The target is an MD-2-related lipid-recognition domain-containing protein from Clytia hemisphaerica, or possibly one domain of it.

Target sequence: MYFIILFVILHLSNAITLKNCDKDAPIQLSLTQAPKQLPIQNNATLHISAGVQIKNYTVPRNIRVEVDVSKKILFWVKIPCFGCDFSLSCDKMPEICMVNDFCKDCSVNVRNIKVRMPADIEQQLPRFLPNFVINGHYWARLRLINKDKPKETVACIEVETDVKSHAKKK

Starting binder sequence: MSREELIEELEEAIDEAFEKLREKEKEKGKLNPKEKVLAMIANIVYKIFRERRDKLNPDELEELLNIMENILDYLD

The two are predicted to dock like this:
Amino acid sequence: MYFIILFVILHLSNAITLKNCDKDAPIQLSLTQAPKQLPIQNNATLHISAGVQIKNYTVPRNIRVEVDVSKKILFWVKIPCFGCDFSLSCDKMPEICMVNDFCKDCSVNVRNIKVRMPADIEQQLPRFLPNFVINGHYWARLRLINKDKPKETVACIEVETDVKSHAKKK
Amino acid sequence: MSREELIEELEEAIDEAFEKLREKEKEKGKLNPKEKVLAMIANIVYKIFRERRDKLNPDELEELLNIMENILDYLD
């Protein structure tokens, strides 16, 4: 009985994790259910449960996303990241600002939603990168910044996950 | 494998990888994008090995060796 319980507890530590990295940011996120690894696999279905807290805040129309990525090769090694500084806008992705219609000061929990990976996610990786280079244990920091007020942080999250590529490589 | 055997094999794999990369660079004047990534990874493995040689356990040495063996397979 107790040995089985210990075995189960040890296996619970292998899920994708998310932490907030700026406690003063108006948007705080949590994962309460996540897959054990992030598959780079066309059309893969992920089951996620998440919490969102917005503290009296209107989501900006233009958001700059800054990403820092590290891979664990015995130690955390910072990885060069092409395209890790980009913009999101309500003009191109209206879903970002739709939350402003109903949630400016709220706490919402979403349970067991299905998220589908893009149909071409495997092909978005450079073909010359072998899977053994892509596969591994990663840490990333995503800082969401109001593009019109660059000192205003919208959210800061740190994600730690195993990544597995299913792309067919030579 | 013993720790000493893993160290010897890892040294040999690192040396062979850099030798092959040097030969490719001399032949072509520069490395292609794939070869540049492999060289970067090989350099990371080498720096970890050099700096922590006396502290790495057999499982850690085997992880580094597996990385180097994969690099060598792609350089052939």

The site is largely hydrophobic and spans two stretches of the target. One includes Ile73, Leu74, Phe75, Val77 and Pro80, and the other Phe128, Leu129, Pro130, Phe132 and Val133. The 76-residue minibinder meets both with its second and third helices. All structures and outcomes here come from computational prediction, and none is measured.

## Trial 1: I71V

With I71V, in the binder's third helix, the design ranks higher than the start. Valine keeps isoleucine's packing against the target's Phe132, while in the second helix the binder's Val37 gains contact with target Val133, and its Ile41 with Phe132. Removing one carbon may let this part of the target settle closer to both helices. The replacement is carried forward in the running best.

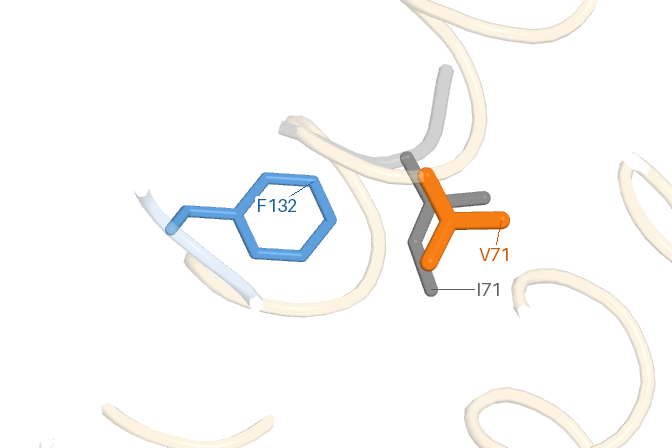
I71V beside target Phe132, with the old side chain in gray, the new one in orange and target residues in blue, as in every close-up. Each close-up shows one of several predicted models, with close polar atoms joined by dashes; only those that persist from model to model count as bonds in the text.

## Trial 2: R52T

R52T leaves the ranking about level with the running best. Both side chains pack against the target's Phe75 from the second helix, and the binder's Leu56 now reaches target Leu74. Arginine's length and charge therefore seem dispensable, but with no clear gain the running best keeps Arg52.

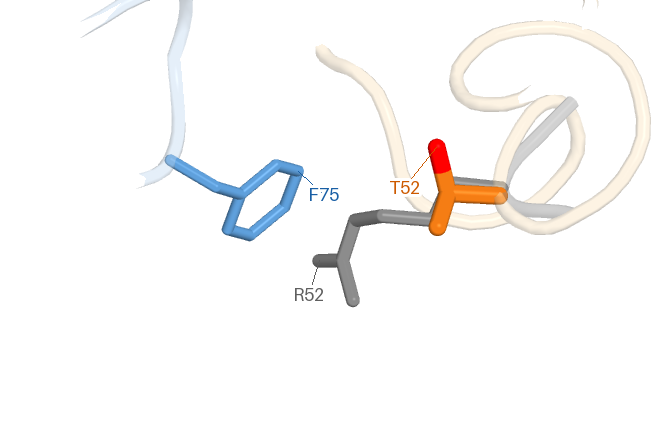
R52T with target Phe75.

## Trial 3: I67K

The modelled interface deteriorates with I67K. Isoleucine, in the third helix, only grazes the target's Ile73 and Phe132, whereas lysine packs against Ile73 alone. That closer contact probably fails to repay the cost of bringing a charge between hydrophobic groups. Ile67 stays.

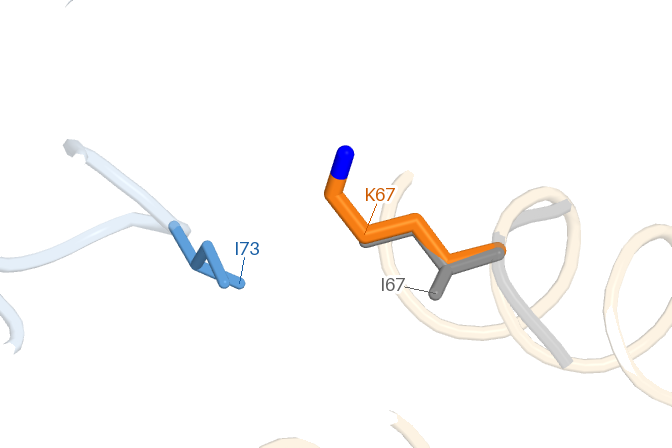
I67K with target Ile73.

## Trial 4: M40F

After M40F, the design ranks about the same. Methionine and phenylalanine each rest against the target's Pro80 from the second helix. A flexible nonpolar chain and a flat ring appear to cover the proline equally well, and Met40 is retained.

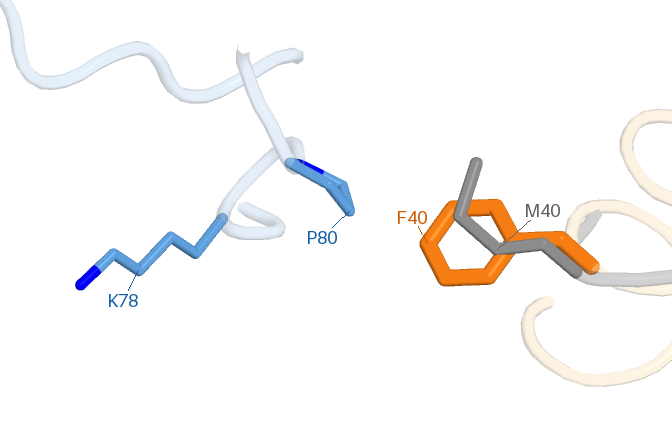
M40F with target Lys78 and Pro80.

## Trial 5: E63D

The E63D design is predicted to bind worse. Glutamate in the third helix packs against the target's Leu74, which aspartate hardly reaches. Since the charge is unchanged, the missing methylene is the likely cause: even an acidic side chain can offer its carbon stem to a leucine. The replacement is dropped.

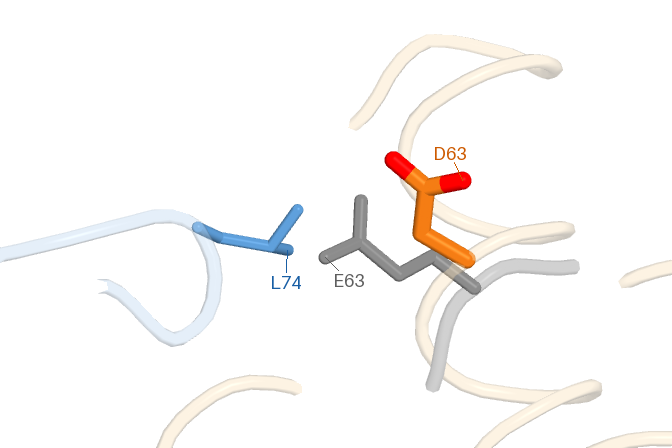
E63D with target Leu74.

## Trial 6: E60W

E60W ranks far lower than the running best. Glutamate, also in the third helix, lies against the target's Leu74, and tryptophan keeps that contact while adding Phe75. The contacts alone do not explain the drop, though the position may be better suited to a polar side chain than a hydrophobic one. Glu60 remains.

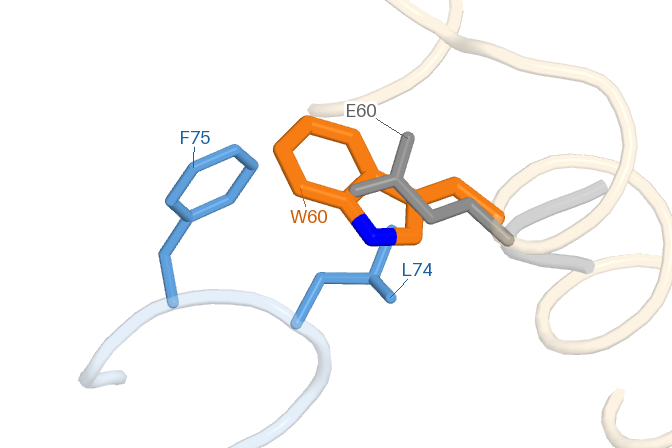
E60W with target Leu74 and Phe75.

## Trial 7: E63S

With E63S, the design ranks lower. Like aspartate, serine makes only marginal contact with the target's Leu74, where glutamate packs. One short side chain is charged and the other neutral, so their shared lack of reach is the simplest explanation. The running best keeps Glu63.

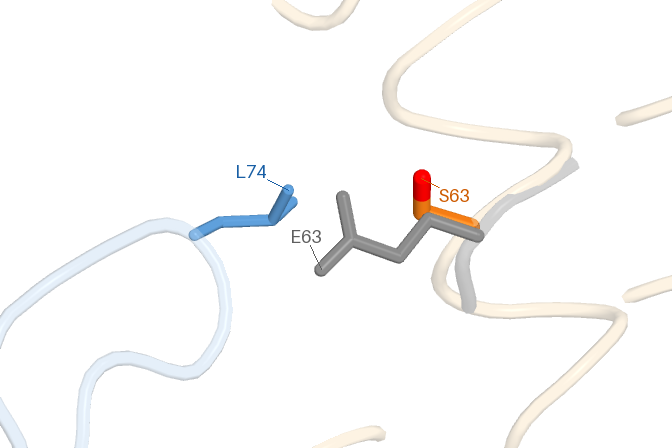
E63S with target Leu74.

## Trial 8: I44K

The modelled interface deteriorates sharply under I44K. From the second helix, isoleucine packs against the target's Ile73 and Val77. Lysine holds only Val77, and the binder's Met40 also loses target Pro80. A charged, flexible chain is probably a poor substitute for a branched hydrophobic one here, and the disturbance extends a helical turn away. Ile44 is kept.

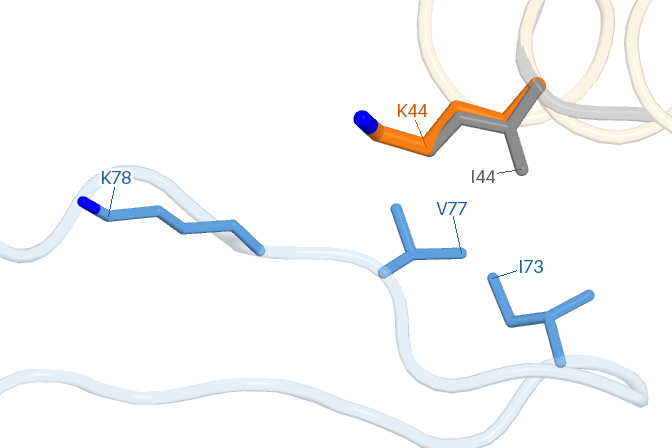
I44K with target Ile73, Val77 and Lys78.

## Trial 9: I41Y

I41Y ranks higher than the running best. Isoleucine, in the second helix, packs against the target's Phe132 and Val133. Tyrosine preserves both contacts, adds target Ile73, and forms hydrogen bonds to target Lys71 and the backbone of Val133. Its ring thus bridges the site's two hydrophobic stretches while its hydroxyl finds polar partners, a combination that plausibly accounts for the gain. The running best now carries I71V and I41Y.

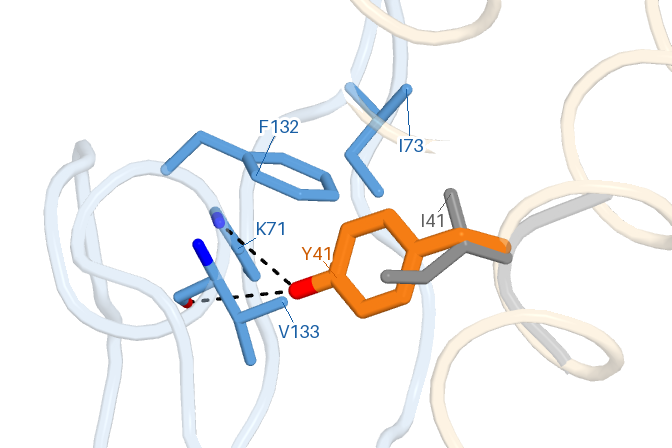
I41Y with target Lys71, Ile73, Phe132 and Val133.

## Trial 10: L38R

With L38R, the design is predicted to bind much worse. Leucine in the second helix packs against the target's Phe132, but arginine gives this up and merely brushes Pro130. The binder's Tyr41 also loses its hydrogen bond to the backbone of target Val133. Leu38 may therefore both cover Phe132 and help hold the neighbouring surface in place, and it stays.

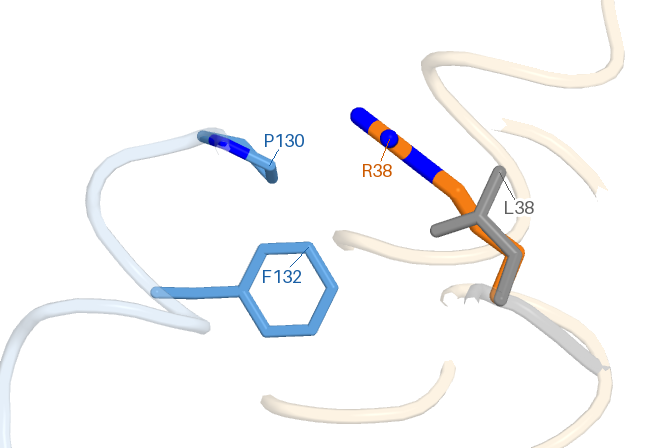
L38R with target Pro130 and Phe132.

## Trial 11: Y41W

Y41W ranks far lower. Tryptophan packs against the target's Lys71, Ile73 and Val133, but lacks tyrosine's hydrogen bonds and its contact with Phe132. An aromatic ring is evidently not sufficient in the model, and the position seems to favor tyrosine's particular shape and hydroxyl. Tyr41 is retained.

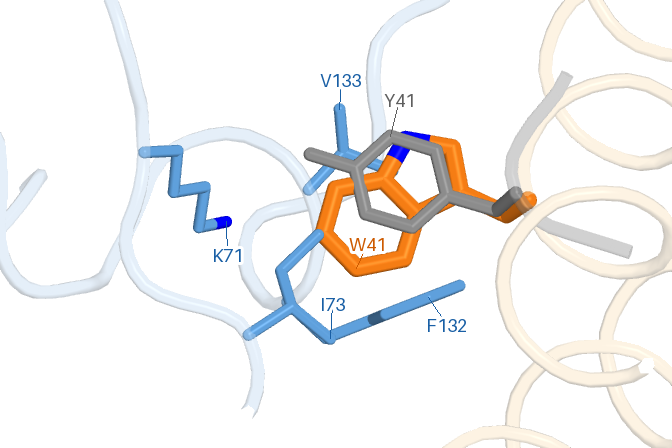
Y41W with target Lys71, Ile73, Phe132 and Val133.

## Trial 12: L38K

Under L38K, the modelled interface deteriorates greatly. Leucine's packing on the target's Phe132 gives way to faint contact with Pro130 and Phe132. Lysine and arginine fare alike, which suggests that their common failure to cover Phe132 matters more than the hydrogen bond lost with arginine. The running best is unchanged.

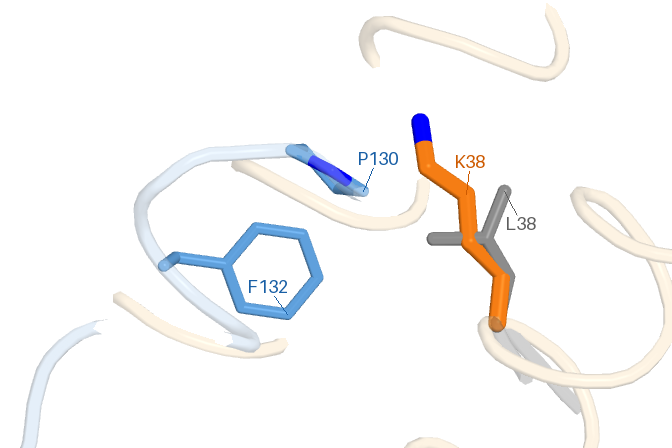
L38K with target Pro130 and Phe132.

## Trial 13: E60L

The E60L design ranks lower. Leucine packs against the target's Leu74 just as glutamate does, so the contacts offer no explanation. Both hydrophobic replacements at this position fall behind, the bulkier tryptophan more so, hinting that glutamate's charge or affinity for water is useful in the model. Glu60 stays.

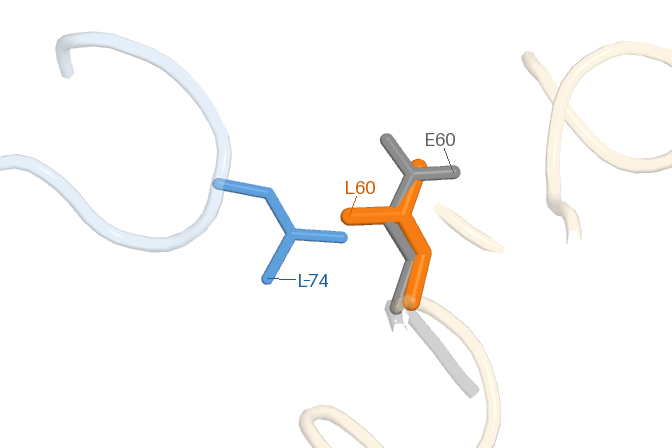
E60L with target Leu74.

## Trial 14: L64F

L64F is predicted to bind worse than the running best. Either side chain packs against the target's Leu74 from the third helix, but with phenylalanine the binder's Ile48 loses target Ile73. The larger ring may disturb the fit of the adjacent helix without earning a new partner. Leu64 is kept.

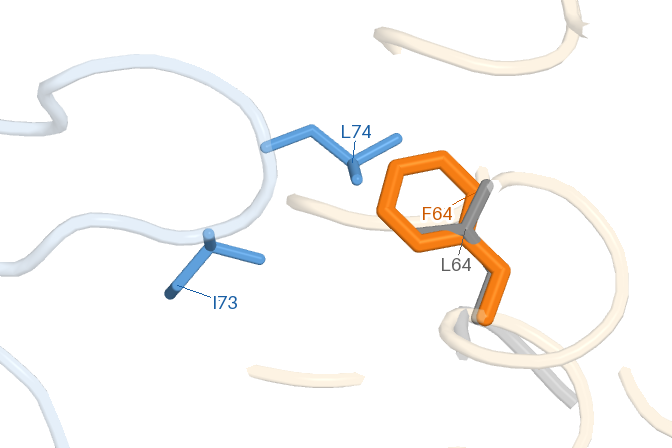
L64F with target Ile73 and Leu74.

## Trial 15: N70W

With N70W, the design ranks far lower. Asparagine in the third helix packs only against the target's Phe132. Tryptophan contacts Phe128, Leu129, Pro130, Phe132 and Val133, and forms a hydrogen bond to the Phe128 backbone.

The surroundings rearrange, however. The binder's Val37 and Tyr74 pick up target Phe128, while binder Pro33 loses it and Val37 loses target Leu129 and Val133. The large ring appears to win its contacts by displacing this stretch from its seat on the second helix. Asn70 remains.

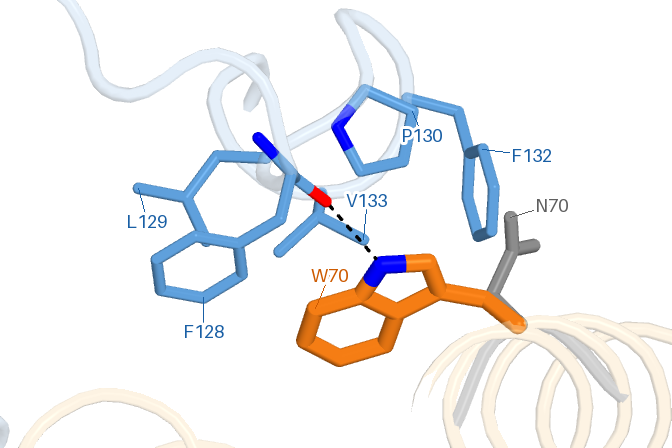
N70W with target Phe128, Leu129, Pro130, Phe132 and Val133, the old binder overlaid on the new pose.

## The final design

The overall best is the trial 9 design, combining I71V and I41Y. It ranks far higher than the start, and its interface is predicted with confidence.

Final binder sequence: MSREELIEELEEAIDEAFEKLREKEKEKGKLNPKEKVLAMYANIVYKIFRERRDKLNPDELEELLNIMENVLDYLD

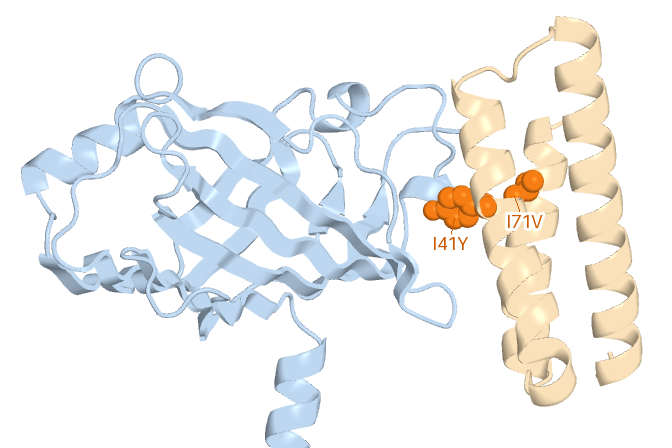
The whole final complex, with the target in pale blue, the binder in pale orange and the side chains that differ from the start as orange spheres.

## What this target wants from a binder

The predictions favor closely fitted hydrophobic packing over both stretches of the site, bridged by tyrosine at binder position 41, which hydrogen-bonds to target Lys71 and the Val133 backbone. Around target Phe132, they favor leucine at binder position 38, valine over isoleucine at 71, and asparagine over tryptophan at 70. The binder's Pro33, Lys34, Val37 and Tyr74 complete this side, though none is varied.

On the other side, the predictions favor Ile44 against the target's Ile73 and Val77, with Ile67 nearby and the untested Ile48 alongside. Target Leu74 is best served by the binder's Leu64, Glu60 and Glu63, the last apparently for its reach. Binder position 40 accepts methionine or phenylalanine, and 52 accepts arginine or threonine.

The changes to avoid, by these predictions, are positive charges at binder positions 38, 44 and 67, short side chains at 63, hydrophobic ones at 60, phenylalanine at 64, and tryptophan at 41 or 70. Extra contacts are no guarantee of a better modelled interface, especially when they displace existing packing.